# Tuning a minibinder against the SIS domain of CPE0189

The target is the SIS domain of CPE0189, an uncharacterized HTH-type transcriptional regulator from Clostridium perfringens. Its site is a largely helical surface with an adjoining loop, mixing hydrophobic and charged side chains.

Target sequence: CRDLIMNAKRVYFIGIGYSGIAATDINYKFMRIGFTTVPVTDSHTMVIMSSITNDDDVIVAISNSGTTKEVIKTVKQAKENGTKIITLTEDSDNPLRKLSDYELTYTSAETIFETGSISSKIPQIFLLDLLYTEVIKEMFS

Starting binder, 78 residues: SMAVYRAFARMAAVKVESLGRFFGDLRPRMERMAAEALERIRRIAERGGDSEEAEDEQIEEYLAFTHDLDRDLLQSLN

A model of the two together, with the target as the first chain:
């Protein structure tokens, strides 16, 4: 996943609702270190974005359920443009996960969380921050 | 409640360990920043219990910690 981000000309972080907050936060962090990044948190902007992405771009799609229709539609169109897709979802059979080139799931972080006692917000934050931390390490190695 | 706090404590430890192995000169500072942030998160957990508002406050404190830590790291590398 970090290699895709390191080589991308533009990185789009997309999400709806709380996932939009997570997308905006991680977008800011990547922007601070010099990446060209765009947070996309509404359906109108997602439609526009899906029409202009290409195979130099990466989308990081954040959806806990993996069933957010606007996110799925956006990813489907971007994938037709050759855009690489990273997804962050719960560990379930969901449509968004099936569309991804690389998937990050709740199970990826399960070893550090107590079962059944925390919301999906916390694993999203962890996985996004872990991705960011690995990129930093590669940039300043 | 305290489960959220413990999750953040583990998350902070992973981040500090990962960066500390790579940027060892900064580890003591990162550990101090993590301890301060986790103390604030723990107080929120104790006051608010399991409410969504308390969880959101804990999330905000953790995000602030990551932001501050990353900022200090980047300044040190320049």

The binder meets this site mainly through helices 1 and 3. Target residues are marked as such below, and all others belong to the binder. Every structure and outcome here is computed from a model of the interface, and none is measured.

## Helix 1 and the ends of helix 3

Problem: In helix 1, V14 rests on target F126 and L19 on target T133 and K137. In helix 3, E52 pairs with target K121. What does V14I+L19E+E52P do?

Solution: The prediction is about level, so the starting design stays. I14 adds target I112 and E19 hydrogen-bonds to target T133, while P52 loses the salt bridge. Gains and losses may cancel.

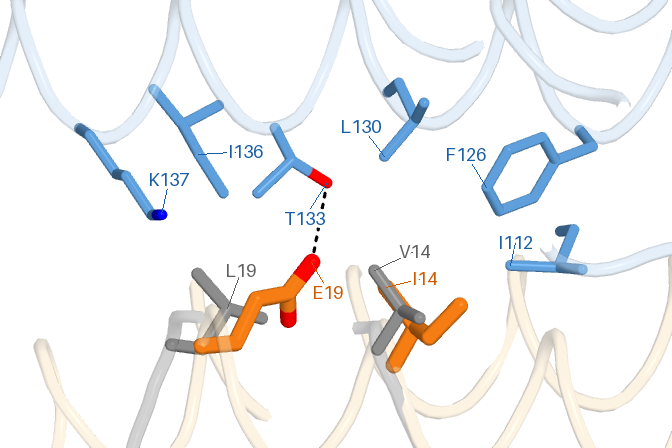
L19E and V14I near target I112, F126, T133 and K137, with old side chains gray, new ones orange and target residues blue. The close-ups each come from a single predicted structure, whose polar contacts are dashed; the discussion ignores those that don't recur across predictions.

Problem: A3 grazes the target loop around E114, V4 touches target I122, and E52 bridges to target K121. How does A3E+V4I+E52Y fare?

Solution: It ties in silico and is dropped. E3 only skims the loop, I4 keeps target I122, and Y52 has no lasting partner. The E52 salt bridge again looks dispensable.

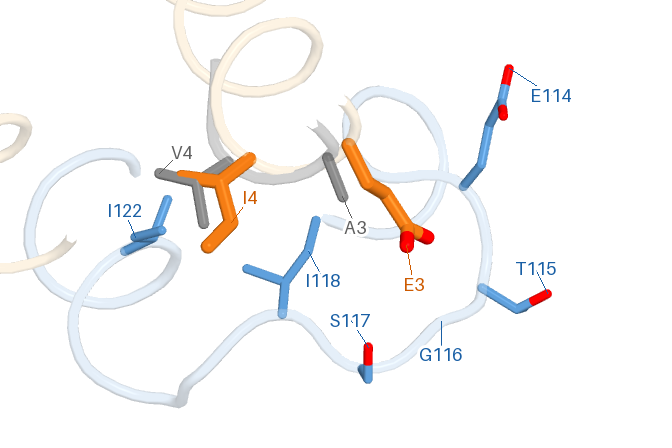
A3E and V4I beside target E114, S117 and I122.

Problem: What if V4N alone puts a polar side chain against target I122?

Solution: The computed effect is neutral, and the mutant is not kept. N4 still meets target I122, so this spot apparently does not need a hydrophobic residue.

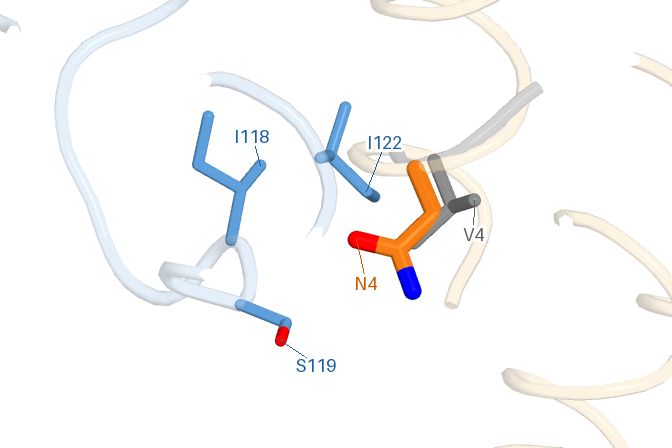
V4N beside target I118, S119 and I122.

## Around target K137 and F140

Problem: L77, at the end of helix 3, lies against target F140. What follows from L77R?

Solution: Little changes in the prediction, and leucine stays. R77 also lies on target F140, probably using its aliphatic stem much as leucine does.

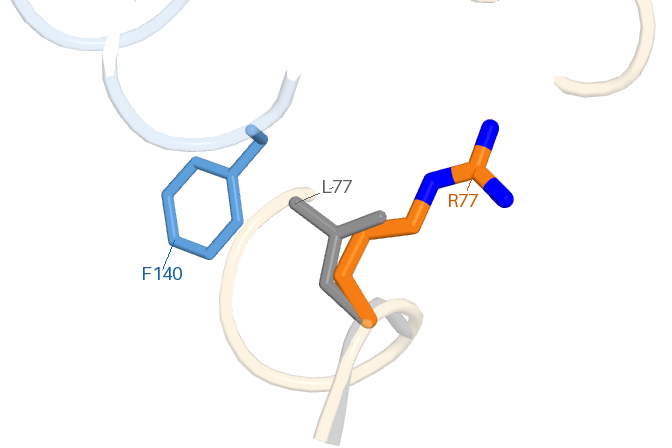
L77R beside target F140.

Problem: F22 closes helix 1 against target K137, F140 and S141. How does F22H compare?

Solution: It comes out ahead in the prediction and becomes the best design so far. H22 gives up target F140 but hydrogen-bonds to the backbone of target K137, and I59 gains target I122. A ring that both packs and donates a hydrogen bond may suit this polar edge.

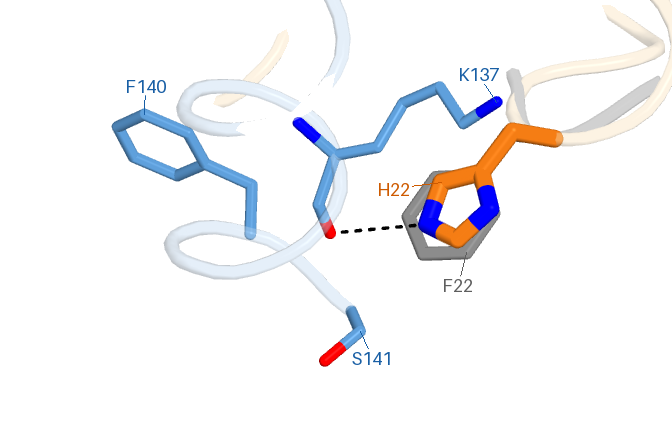
F22H among target K137, F140 and S141.

Problem: V4 touches target I122, and loop residue F23 touches target I136 and F140. L26 in helix 2 and Q58 in helix 3 have no regular target partners. What does V4N+F23W+L26H+Q58M do?

Solution: The predicted effect is positive, and all four swaps carry forward. N4 keeps its contact and W23 covers target K137 and F140, although Y62, L74 and L77 lose some packing. The broader ring is a plausible cause, but no mutant isolates it.

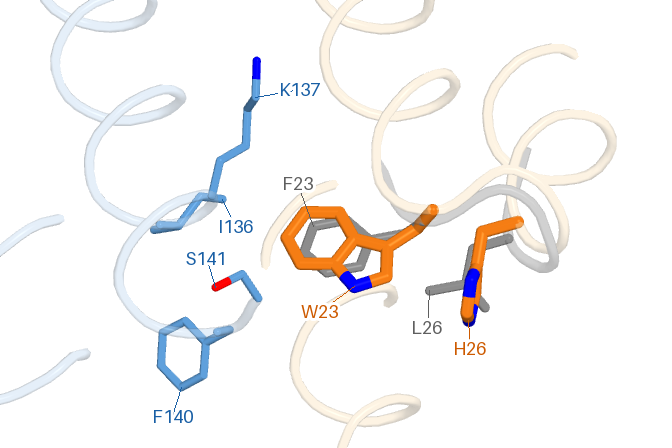
F23W and L26H, shown with target I136, K137 and F140.

Problem: L19 and W23 flank target K137, E55 hydrogen-bonds to target S119, and L77 brushes target F140. How does L19D+W23Y+E55R+L77F fare?

Solution: It is a large predicted loss and is discarded. The binder cannot be placed reliably, so contacts offer no explanation. A short acid at a packing position and the charge reversal at 55 are both suspects.

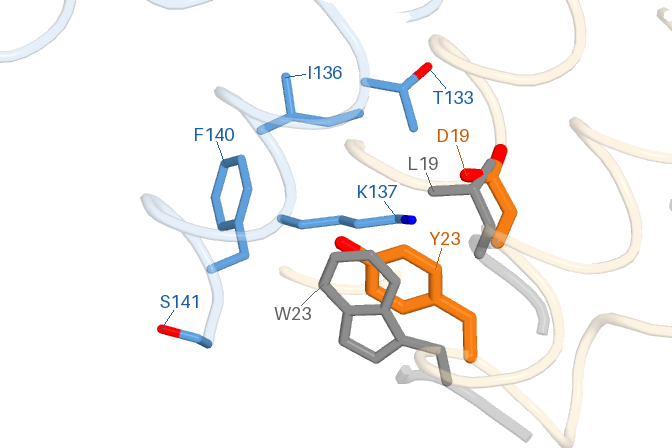
W23Y and L19D, shown with target T133, K137 and F140.

## Along helix 1 and the target loop

Problem: V14 sits on target F126, while G24 in helix 2 and E57 in helix 3 make no sustained target contact. What does V14T+G24P+E57A do?

Solution: It outperforms in silico and becomes the best design so far. T14, branched like valine, still sits on target F126. The contacts do not explain the gain, though proline might stiffen the start of helix 2.

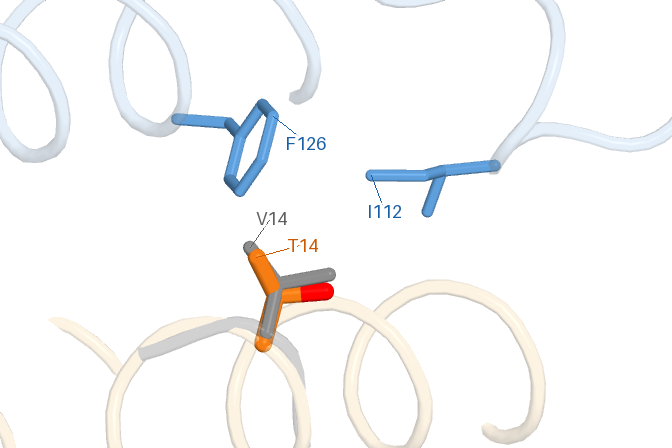
V14T beside target I112 and F126.

Problem: H22 bonds to the target K137 backbone, E52 pairs with target K121, and D70 touches target Y132 near the like-charged target D129. What about H22F+E52D+D70A?

Solution: This mutant comes out behind in the prediction and is dropped. F22 loses the hydrogen bond and D52 the salt bridge, though E55 now pairs with target K121. A70 keeps target Y132, and any relief of repulsion seems too small to compensate.

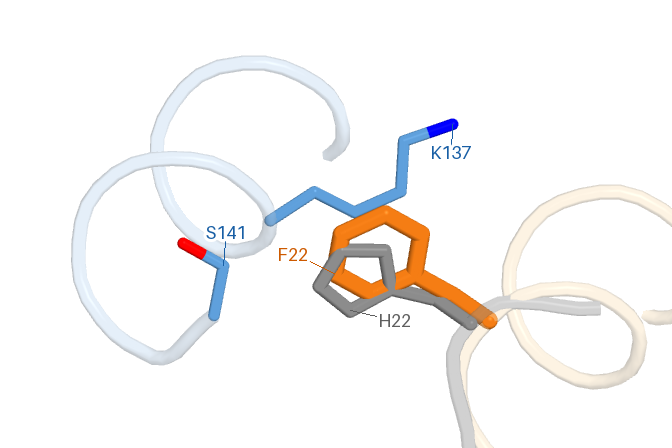
H22F beside target K137 and S141.

Problem: A3 grazes the target loop, T14 meets target F126, K15 bonds to target D129 and T133, and W23 covers target K137 and F140. What does A3R+T14S+K15A+W23H do?

Solution: It is computed to be strongly unfavorable and is rejected. R3 gains bonds to target E114 and S117, but S14 and H23 disengage and A15 hardly reaches target D129. New bonds at the tip apparently cannot replace those anchors.

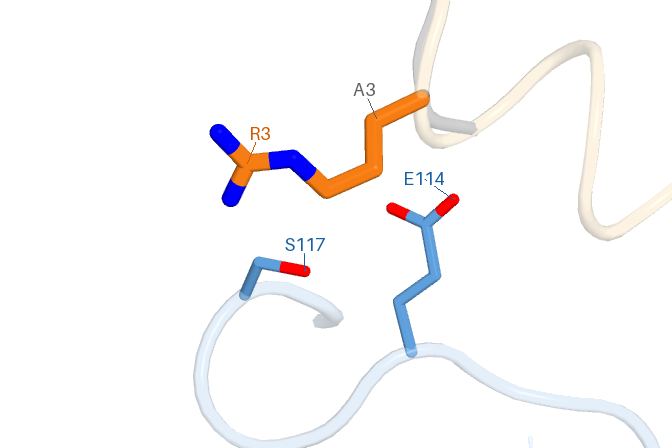
A3R beside target E114 and S117.

Problem: A3 lightly meets target E114 and S117, while M2 in helix 1 and E39 in helix 2 lack stable target partners. How does M2N+A3V+E39A compare?

Solution: A predicted gain makes this the best design so far. V3 only skims the loop, now including target I118, N2 and A39 stay unengaged, and N4 eases off target I122. These contacts leave the gain unexplained.

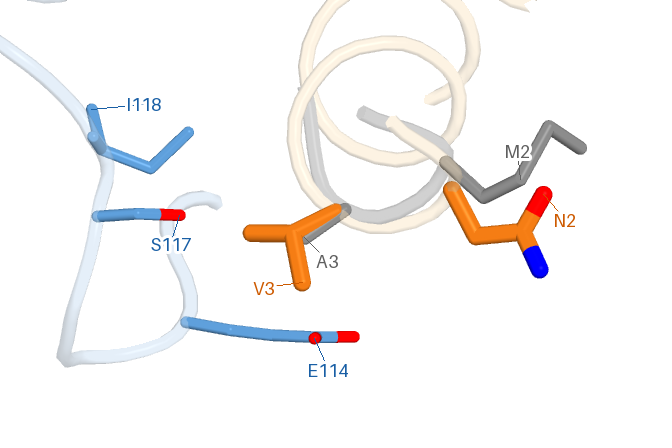
A3V and M2N, shown with target E114, S117 and I118.

## The helix 3 face and its neighbors

Problem: E55 hydrogen-bonds to target S119 and leans on target I122. What does shortening it with E55D do?

Solution: The predicted effect is negative, so glutamate stays. D55 holds neither partner. Since the charge is unchanged, reach is probably what matters.

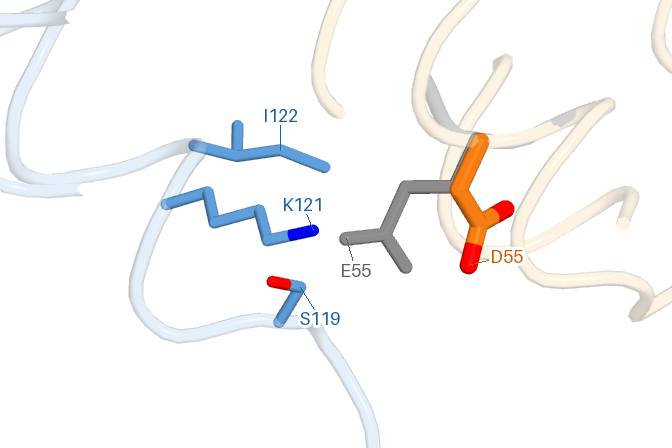
E55D near target S119, K121 and I122.

Problem: H22 and W23 hold target K137, D56 pairs with target K121, and D70 touches target Y132. How does H22Y+W23Q+D56W+D70W fare?

Solution: It falls far behind in the prediction and is dropped. With no dependable model of the complex, the cause is uncertain. Tryptophans in place of small acids may crowd the interface, and W56 cannot form a salt bridge.

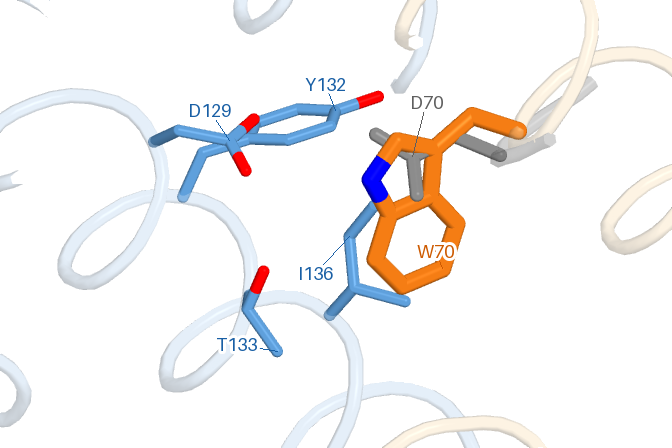
D70W, shown with target D129, Y132, T133 and I136.

Problem: R10 grips target I112, including its backbone, and pairs with target E114. Y62 grazes target I125, D70 touches target Y132, and L77 brushes target F140. What does R10K+Y62I+D70L+L77Y do?

Solution: It underperforms heavily in silico and is not kept. I62 reaches target I122, L70 adds target R32, and Y77 bonds to the target F140 backbone. However, K10 retains only the salt bridge, and M11 leaves target I122. Losing arginine's hold on the loop may contribute.

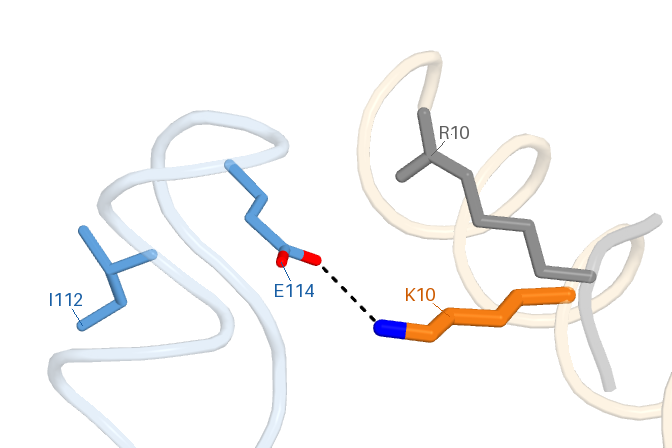
R10K beside target I112 and E114.

Problem: D56 pairs with target K121, I59 nestles among target K121, I122 and I125, and Y62 grazes target I125. What about D56E+I59S+Y62L?

Solution: The result is a large predicted loss, and the swaps are discarded. E56 scarcely reaches target K121, E52 loses its bridge too, and S59 leaves both target isoleucines. L62 picks them up, but apparently cannot make up for the lost packing and charge pairing.

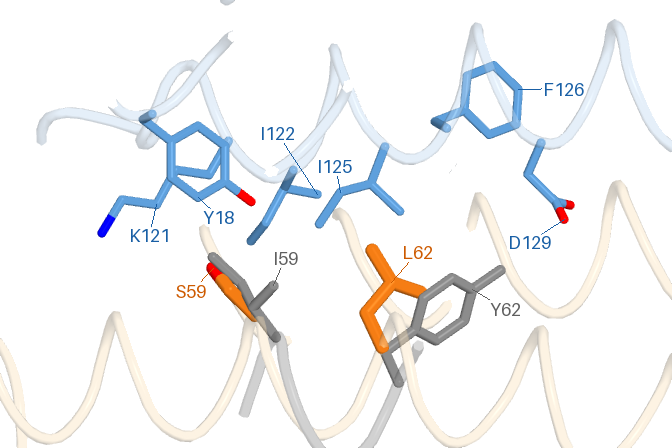
I59S and Y62L near target K121, I122, I125 and F126.

Problem: A7 fits against target F113, E52 pairs with target K121, L63 meets target D25 and I125, and R71 lies on the like-charged target R32. How does A7L+E52K+L63F+R71L compare?

Solution: The predicted effect is strongly negative, and nothing carries forward. L7 adds target I112 and I122 while M11 loses target F113. K52 sits near target K121, F63 keeps its partners, and L71 mostly withdraws. Crowding at 7 and repulsion at 52 are plausible causes.

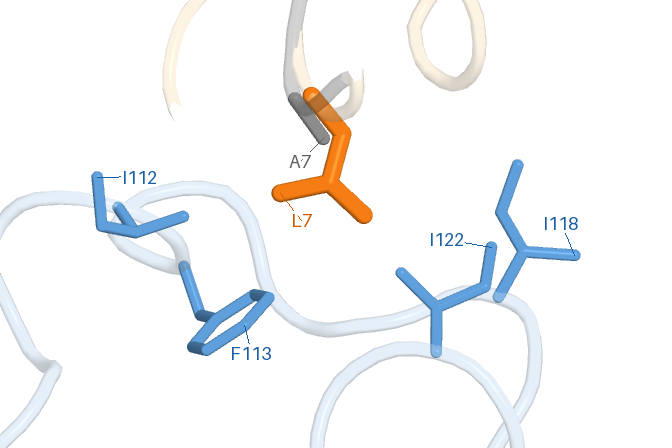
A7L among target I112, F113, I118 and I122.

## The polar rim and the hydrophobic center

Problem: H22 bonds to the target K137 backbone, E52 pairs with target K121, and H67 bonds to target D25 while touching target Y28 and K29. What does H22N+E52Q+H67R do?

Solution: It draws level in the prediction and is not adopted. N22 hydrogen-bonds to target S141, Q52 only grazes target K121, and R67 forms a salt bridge with target D25. One set of polar contacts seems to substitute for another.

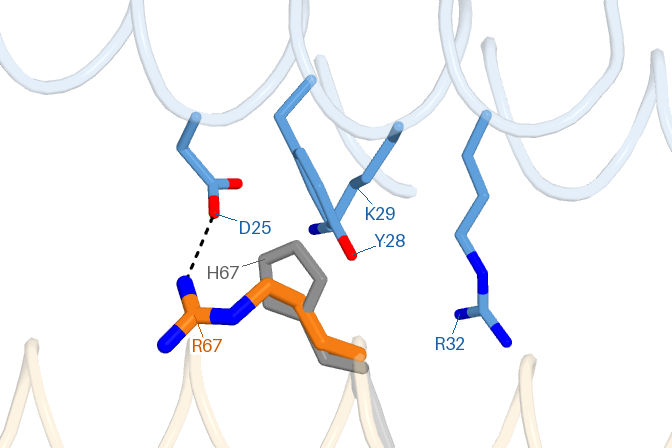
H67R among target D25, Y28, K29 and R32.

Problem: H22 both touches and hydrogen-bonds to target K137. What does H22F do alone in this background?

Solution: The computed outcome is about the same, and histidine stays. F22 lies against target K137 and S141, and W23 also gains target S141. Histidine's earlier advantage may depend on its surroundings, which now include W23.

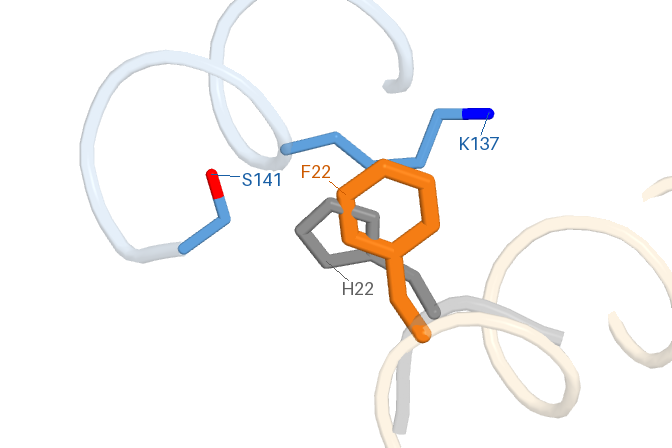
H22F next to target K137 and S141.

Problem: V3 and N4 skim the target loop, F8 rests on target I122, and T14 on target F126. How does V3A+N4A+F8L+T14I fare?

Solution: It is computed to be unfavorable and is dropped. The alanines remain marginal, L8 keeps target I122, and I14 adds target I112. Target I125 shifts from I59 to M11, so rearranged central packing may be responsible, though no single swap can be blamed.

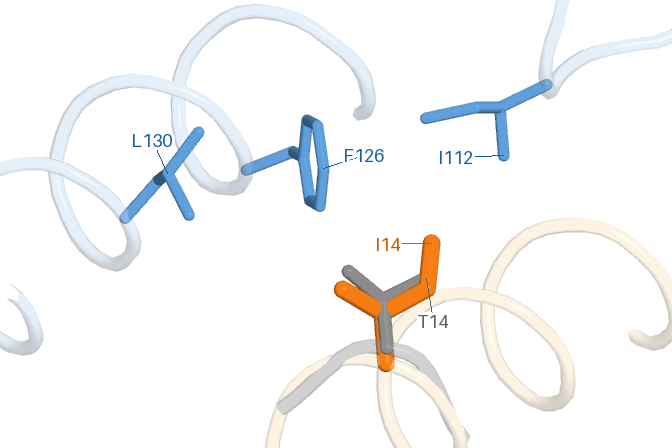
T14I beside target I112, F126 and L130.

## The whole interface

The overall best design is the one reached with M2N+A3V+E39A. It comes out far ahead of the start in the prediction, with a confidently modelled interface, and carries M2N+A3V+V4N+V14T+F22H+F23W+G24P+L26H+E39A+E57A+Q58M.

Final sequence: SNVNYRAFARMAATKVESLGRHWPDHRPRMERMAAEALARIRRIAERGGDSEEAEDAMIEEYLAFTHDLDRDLLQSLN

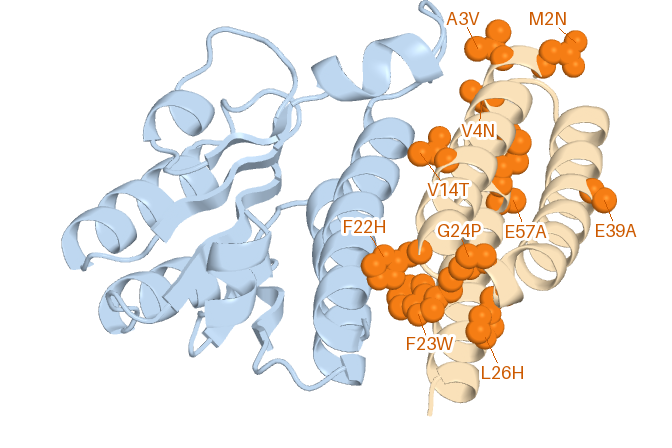
The final complex, with the target pale blue, the binder pale orange and side chains that differ from the start as orange spheres.

The predictions favor a hydrophobic center in which a small A7 and the larger F8, M11, I59 and L63 cover target F113, I122, I125 and F126, with a compact branched residue such as threonine at 14. Around it they favor polar side chains of matching reach: R10 at the target loop, K15 at target D129, E55 at target S119 and D56 at target K121. Of these, only E55 is tested alone. Near target K137 and F140, they favor a broad aromatic at 23 and histidine at 22, although phenylalanine at 22 does about as well in the final background.

Positions 4 and 77 tolerate some polar replacements, and 52 can apparently give up its salt bridge. The predictions disfavor shortening E55. With less certainty, because these swaps come in groups, they also disfavor trimming K15 or I59, adding bulk at 7, 56 or 70, and placing positive charge near target K121.